# Shaping a nanobody against a phage head closure protein

The target is a phage head closure protein from Sphingomonas: MKRGKGLSSRLNNEIEIVRKVETDTGTGGSTESWQVLAKVPAEVICLSGREVLTEKVLQGIRVYRITIRHRTDVSEECQVRYGDEDLNIRAALDPKGQREETVILADTDGALPTR

The starting nanobody (VHH) is: QVQLVESGGGLVQAGDSLRLSCAASGRTSNILAMAWFRQAPGKEREFVAAIFMFINRTYYADSVRGRFTISKDNAKNTVNLRMNSLKSEDTAIYYCAADDVTGSPDTYDENDYDYWGQGTQVTVSS

Co-folded model of the target and the binder:
Amino acid sequence: MKRGKGLSSRLNNEIEIVRKVETDTGTGGSTESWQVLAKVPAEVICLSGREVLTEKVLQGIRVYRITIRHRTDVSEECQVRYGDEDLNIRAALDPKGQREETVILADTDGALPTR
Amino acid sequence: QVQLVESGGGLVQAGDSLRLSCAASGRTSNILAMAWFRQAPGKEREFVAAIFMFINRTYYADSVRGRFTISKDNAKNTVNLRMNSLKSEDTAIYYCAADDVTGSPDTYDENDYDYWGQGTQVTVSS
């Protein structure tokens, strides 16, 4: 009997992956906006949830582990949108080296509004 | 596939400070978090502190908060525990542990850590 689920059955949520784009204003400056790279199925697990339960004081930072199908265009310069939350990407890893999945470690700390 | 080695334990007096180090070797690129646990004679092993390797986030047991500081040195693949204001109740074997990025998300539960060191003895005399 297998204890884990395959990747497809674990991807029960959805995220957007966004990157910053600078647009020249034509007046000597630039503006920043966010381009959607992808809207993908994901496994989203909150790593800081137990910390919240054991702390009565406000916790300001939520930490997530996000698993998606493998891709190479996700980096620390991107952000994730998950529901109403904007998340900074801290790492994007191929943990098995098999190009099957990408594991994103992300949090709310210092994330820029992307909408 | 990850080996952990603790160092820095010893005998000190109450009120002293001590610094433990844990060096990780092997396939360290997938380590999600590293932690310190401790086990006093006749007691269950208990959580002390943890740090995420990719995110600037640390966790402490209530009994050590404010006295102990966990930190990391990515260049050396080491995690340190600076223990200040030591008390006799801090006497224990201190274990380094590591959790794989594909493993459990719970940093407080010893059962969620995949790799363990041999332990280093800290003894605090009054």

The site centers on strands carrying hydrophobic target residues, including Val63, Ala91, Leu93 and Leu105. Loops add Leu47 and Pro95, while Arg50, Arg65 and Arg90 supply positive charge. The nanobody meets this surface with its three binding loops, CDR1, CDR2 and CDR3.

All structures and binding effects here are computed, not measured. Numbering runs sequentially along each chain rather than by an antibody scheme. Every substitution is in the binder, and each variant is built from, and compared with, the best design so far.

## Variant 1

Arg27→Lys/Pro105→Glu/Asp109→Gly is disfavored by the calculation. In the starting design, Arg27 hydrogen-bonds to the backbone of target Pro95, and Pro105 rests against target Ile45 and Leu47. The variant has no reliable pose. Putting a carboxylate beside two hydrophobic side chains may be costly, though the three substitutions cannot be separated.

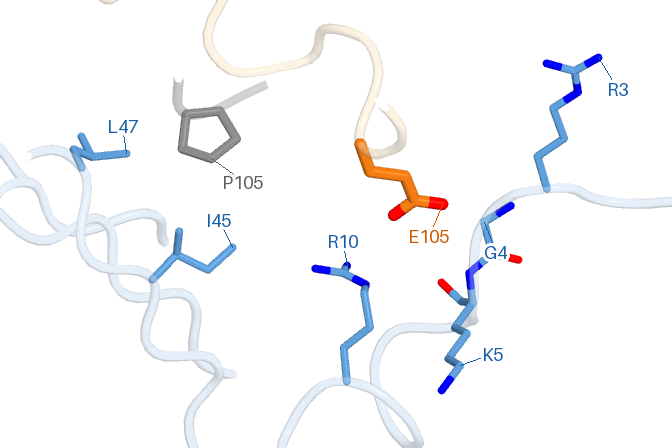
Pro105→Glu overlaid on the earlier pose near target Ile45 and Leu47, with the old side chain gray, the new one orange and target residues blue. These views use one predicted model apiece and draw its polar contacts as dashes; the description keeps to bonds found in a majority of the models.

## Variant 2

With Ile55→Gly/Val101→Gln/Tyr108→Leu, the design is disfavored and cannot be placed with confidence. Ile55 originally touches target Val63, Arg90 and Asp107, Val101 meets target Leu93 and Leu105, and Tyr108 leans on target Arg50. Glycine removes a side chain and glutamine brings a polar amide toward leucines, so lost hydrophobic packing is a plausible cause.

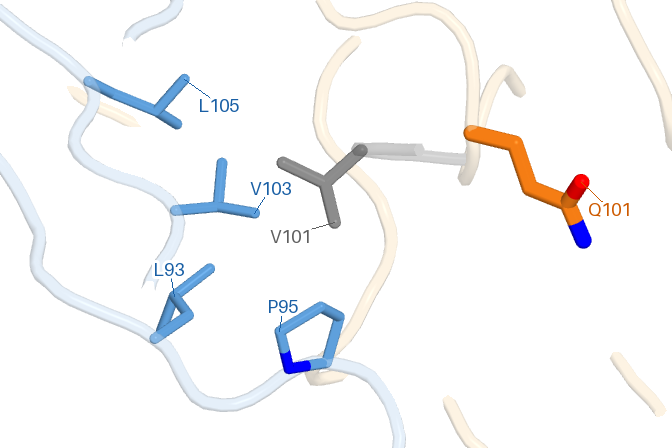
Val101→Gln overlaid on the earlier pose, with target Leu93, Pro95, Val103 and Leu105.

## Variant 3

Phe54→Asp, alone in CDR2, is disfavored by the calculation. The phenylalanine ring lies against target Ala91 and Leu105, whereas the aspartate variant finds no convincing fit. A short, charged side chain probably covers this patch poorly and gains nothing in return for shedding its water.

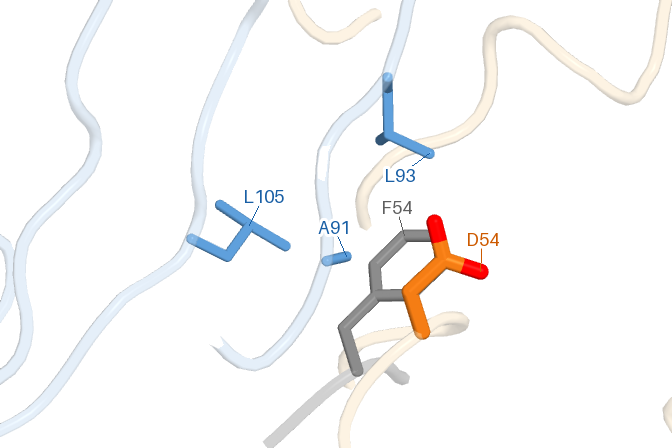
Phe54→Asp beside target Ala91, Leu93 and Leu105.

## Variant 4

Thr107→Pro in CDR3 is favored and carried forward. Threonine has no consistent target contact, and proline only grazes target Leu47. So small a contact hardly explains the gain, but proline restricts the backbone and may hold the loop in a useful shape.

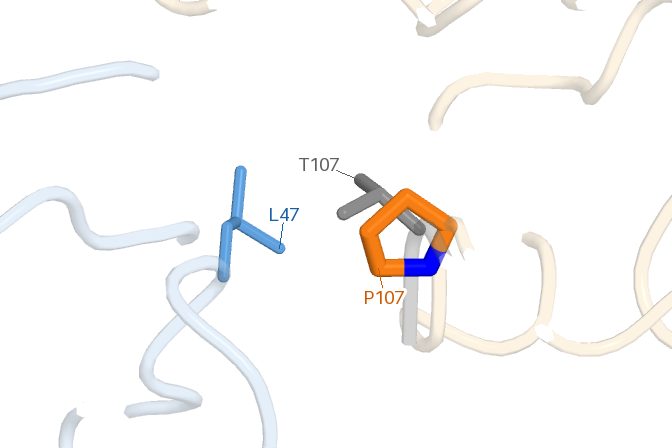
Thr107→Pro near target Leu47.

## Variant 5

Ser29→Asn/Asn30→Ile/Thr102→Tyr comes out disfavored. Position 29 brushes target Leu93 either way. Ile30 still touches target Pro95 but loses the hydrogen bond to its backbone. Tyr102 gives up a backbone hydrogen bond to target Arg3, spreads over target Pro95, Lys96, Glu101 and Val103, and hydrogen-bonds to that glutamate.

The pose also shifts, parting binder Ile55 from target Leu105 and binder Val101 from target Leu93. The new contacts may not repay those losses.

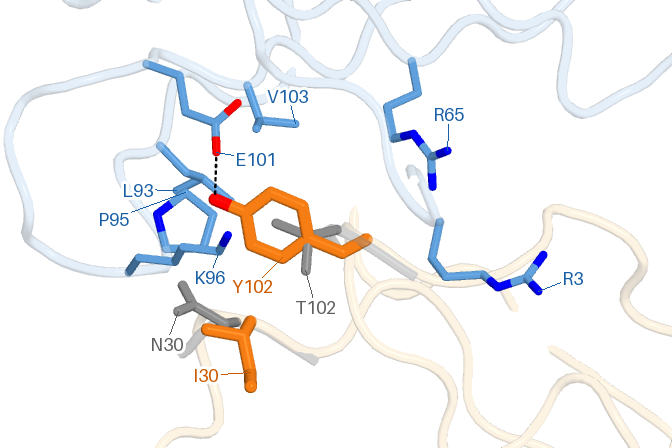
Thr102→Tyr/Asn30→Ile among target residues including Pro95, Lys96, Glu101 and Val103.

## Variant 6

Met34→Val/Phe52→Leu/Phe54→Tyr is strongly favored by the calculation and becomes the best design so far. Tyr54 keeps the ring's contacts with target Ala91, Leu93 and Leu105. Leu52 sits more lightly on target Leu47 and Val63 than phenylalanine does, and position 34 has no lasting target contact before or after. Binder Ile55 gains a contact with target Ala106.

A smaller residue at 52 may let CDR2 settle better, but these modest changes do not reveal which substitution matters.

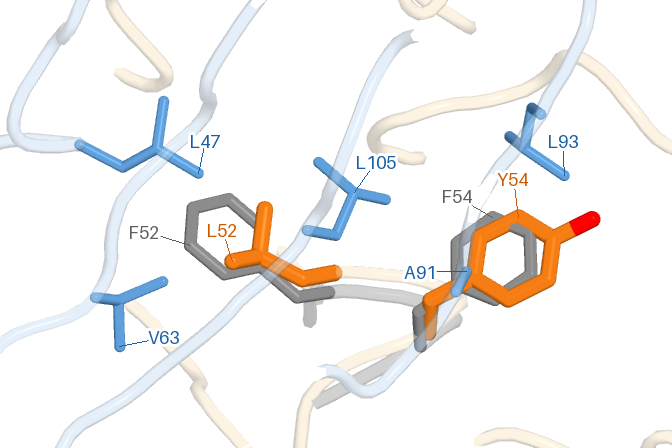
Phe54→Tyr/Phe52→Leu with target Leu47, Val63, Ala91, Leu93 and Leu105.

## Variant 7

Next comes Ile55→Val/Val101→Phe/Tyr108→Arg, which is strongly disfavored and leaves the pose uncertain. Valine shortens a side chain that spans target Val63, Arg90, Leu105 and Ala106. Phenylalanine may crowd target Leu93 and Pro95. Arginine replaces a tyrosine hydrogen-bonded to the backbone of target Arg50, possibly bringing like charges together.

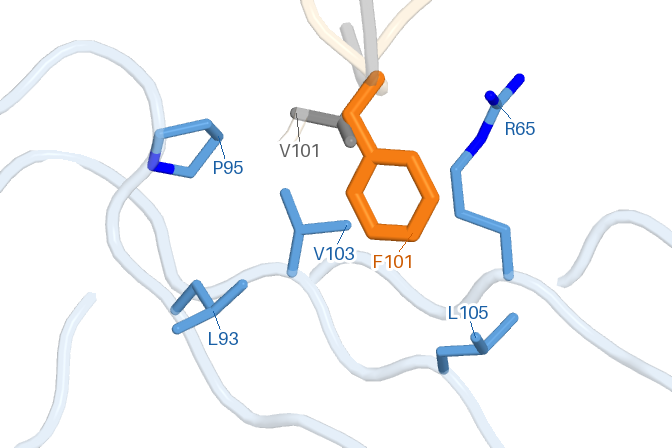
Val101→Phe with target Arg65, Leu93, Pro95, Val103 and Leu105.

## Variant 8

On its own, Ser104→Gly is strongly disfavored. Serine touches target Met1, and without it no dependable pose emerges. That contact seems too little to account for the drop, so the extra freedom glycine gives CDR3 may contribute in this sequence.

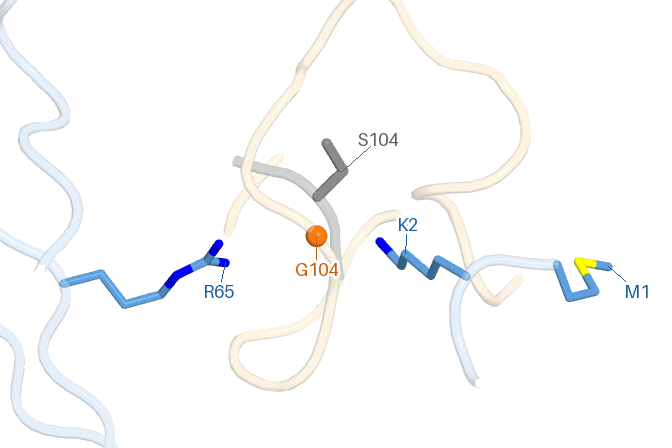
Ser104→Gly near target Met1, Lys2 and Arg65.

## Variant 9

For Leu52→Tyr/Tyr54→Pro/Tyr108→Asn, the calculation is strongly unfavorable and yields no trustworthy complex. Proline removes the ring covering target Ala91, Leu93 and Leu105 and could distort CDR2. Meanwhile, Tyr52 restores bulk near target Leu47 and Val63, and the shorter Asn108 may not reach the backbone of target Arg50.

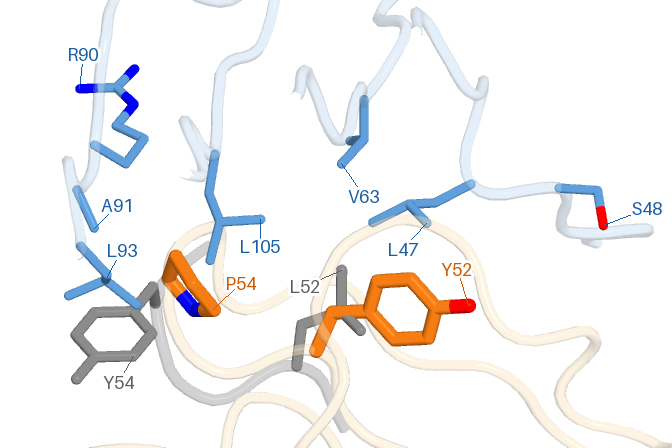
Tyr54→Pro/Leu52→Tyr overlaid on the earlier pose, with target Leu47, Val63, Ala91, Leu93 and Leu105.

## Variant 10

Asp100→Tyr/Val101→Met/Tyr108→Ser is disfavored by a wide margin, with no clear pose. Asp100 only skims target Arg65, but Val101 hydrogen-bonds to it through its backbone while resting on target Leu93 and Pro95. Two larger neighboring side chains could dislodge this segment, and serine may forfeit the bond from position 108 to target Arg50.

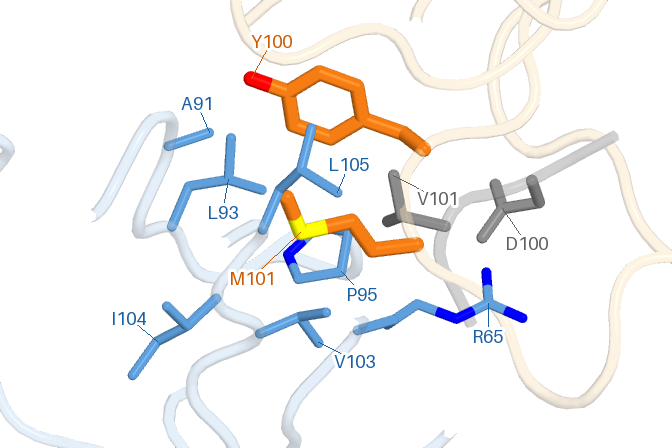
Val101→Met/Asp100→Tyr with target Arg65, Leu93, Pro95 and Leu105.

## Variant 11

The combination Asp99→Pro/Gly103→Asn/Tyr113→Phe is strongly disfavored, and its placement is unresolved. Of the original residues, only Gly103 steadily engages the target, through a backbone hydrogen bond to Arg65. Glycine allows turns that strain most other residues, so replacing it, or adding proline at 99, may reshape the loop.

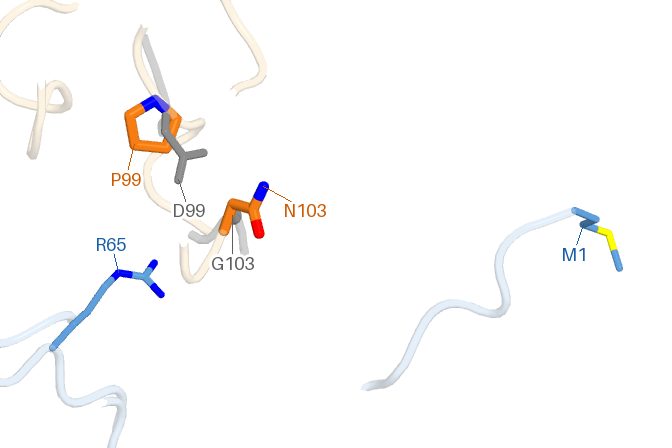
Gly103→Asn/Asp99→Pro with target Met1 and Arg65.

## Variant 12

Leu32→Gln/Ser104→Trp/Asp112→Gly is heavily disfavored by the calculation. Beforehand, Leu32 meets target Leu105, while Ser104 and Asp112 both touch target Met1. Afterward, no pose is reliable. A polar amide on the hydrophobic patch and a bulky indole within CDR3 are both possible causes.

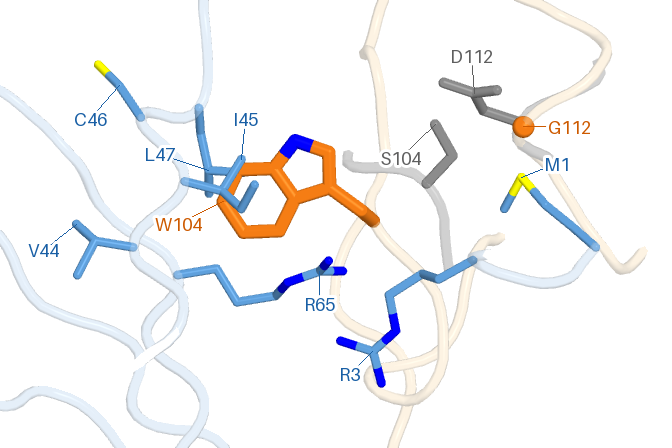
Ser104→Trp/Asp112→Gly overlaid on the earlier pose, with target Met1, Ile45, Leu47 and Arg65.

## Variant 13

The single substitution Asp99→Leu is favored and kept. Neither residue makes steady contact with the target, but binder Leu32 now reaches target Leu47, and binder Val101 adds target Val103 and Leu105. The effect appears indirect: trading a charge for a hydrophobic group at the base of CDR3 may adjust how the loops sit.

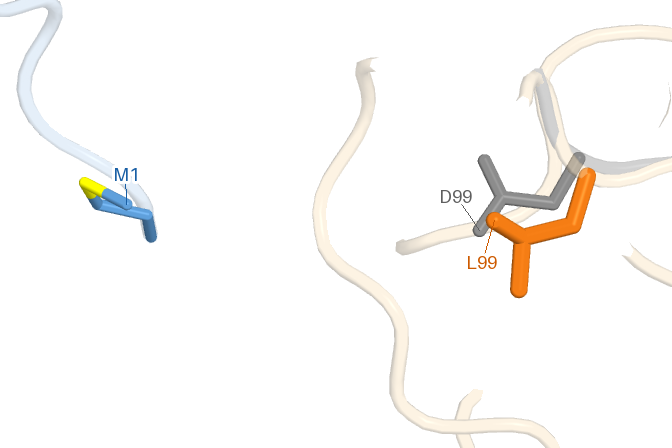
Asp99→Leu with target Met1.

## Variant 14

Arg57→Met/Val101→Trp/Tyr108→Ser proves strongly disfavored, without a credible pose. Methionine cannot reproduce the hydrogen bond from Arg57 to the backbone of target Ile61, and serine offers target Gly49 and Arg50 less surface than tyrosine. Tryptophan may also be too large for the space valine fills among target Leu93, Pro95, Val103 and Leu105.

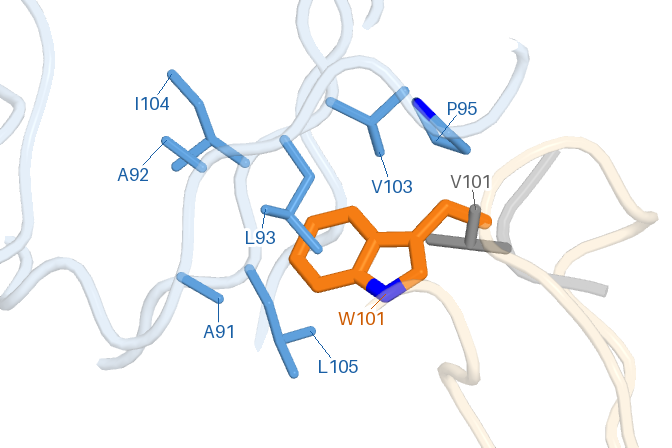
Val101→Trp with target Leu93, Pro95, Val103 and Leu105.

## Variant 15

With Leu52→Gly/Ile55→Pro/Tyr108→Phe, the design is strongly disfavored and its orientation is in doubt. Phenylalanine preserves the ring at 108, and Leu52 has only light contacts to lose. Ile55, however, lies across target Val63, Arg90, Leu105, Ala106 and Asp107. Proline there, with glycine nearby, could upset both that packing and the shape of CDR2.

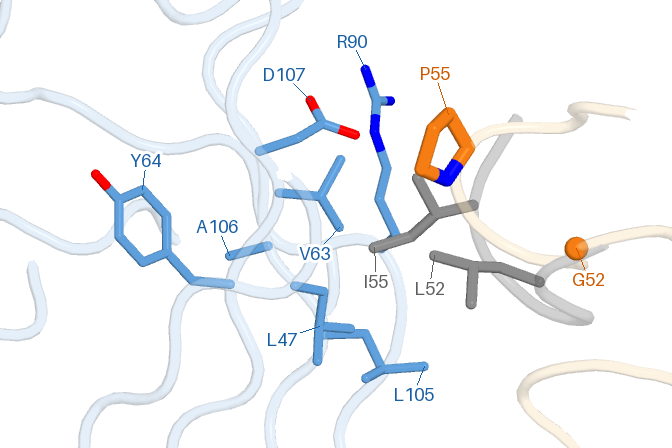
Ile55→Pro/Leu52→Gly with target Leu47, Val63, Arg90 and Leu105.

## Variant 16

Asn30→Asp/Ser104→Gly/Tyr108→Glu is favored by the calculation, and all three substitutions are kept. Asp30 stays against target Pro95 while its hydrogen bond moves to the backbone of target Lys96. Gly104 trades a faint touch on target Lys2 for a backbone hydrogen bond to target Arg65. Glu108 retains target Gly49 but no longer meets Arg50. Elsewhere, binder Val101 loses target Val103 and Leu105, and the binder's own Arg65 loses target Glu55.

The added negative charges may suit the nearby lysine and arginines. Since Ser104→Gly alone is strongly disfavored in variant 8, either its new partners offset its cost or the altered context, now including Leu99, changes its effect.

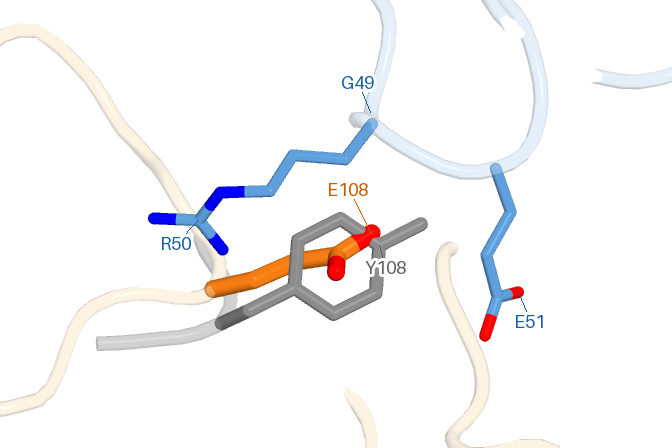
Tyr108→Glu beside target Gly49, Arg50 and Glu51.

## Variant 17

Arg57→Trp/Val101→Trp/Asp106→Glu is strongly disfavored and gives no well-defined complex. The substitutions put at risk the hydrogen bond from Arg57 to target Ile61, the fit of Val101 against target Leu93 and Pro95, and the salt bridge from Asp106 to target Arg50. Glutamate keeps the charge, so the two bulky tryptophans are the likelier culprits, though neither is tested alone.

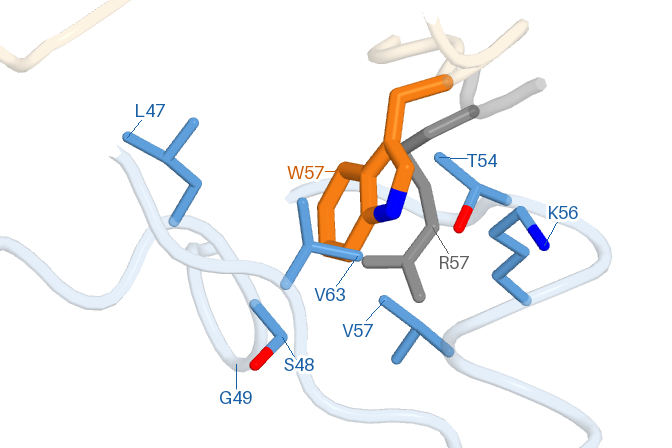
Arg57→Trp with target Leu47, Ser48, Gly49 and Val63.

## The resulting design

The best design overall is variant 16: QVQLVESGGGLVQAGDSLRLSCAASGRTSDILAVAWFRQAPGKEREFVAAILMYINRTYYADSVRGRFTISKDNAKNTVNLRMNSLKSEDTAIYYCAALDVTGGPDPEDENDYDYWGQGTQVTVSS

It carries Asn30→Asp/Met34→Val/Phe52→Leu/Phe54→Tyr/Asp99→Leu/Ser104→Gly/Thr107→Pro/Tyr108→Glu. The calculation strongly favors it over the start and predicts its interface with confidence.

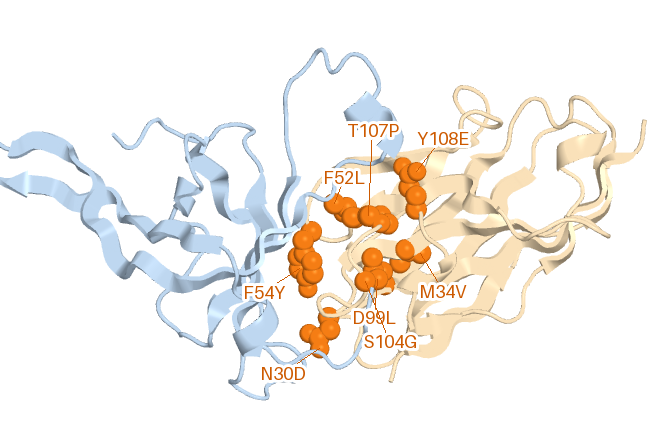
The final complex, with the target pale blue, the binder pale orange and side chains that differ from the start as orange spheres.

## What this target wants

The predictions favor a hydrophobic center built from binder Leu32, Tyr54, Ile55 and Val101, covering target Leu93, Leu105 and their neighbors. Position 54 suits an aromatic ring, 55 an isoleucine and 101 a compact valine, although the last two are only ever changed alongside other positions.

Around that center, the favored design uses polar contacts. The backbone of binder Val101, Gly103 and Gly104 hydrogen-bonds to target Arg65, while binder Asp30, Arg57 and Tyr59 bond to the target's backbone. Salt bridges join binder Asp106 to target Arg50 and binder framework Arg65 to target Glu51. Residues with little direct contact count too, as Pro107 and Leu99 are each favored as single substitutions.

The predictions argue against aspartate at 54 and, less directly, against proline at 54 or 55, a shorter side chain at 55 or a larger one at 101. Glycine at 104 appears in a favored design only with other changes. Overall, they favor preserving the central packing and tuning the loops around it over adding bulk to reach new contacts.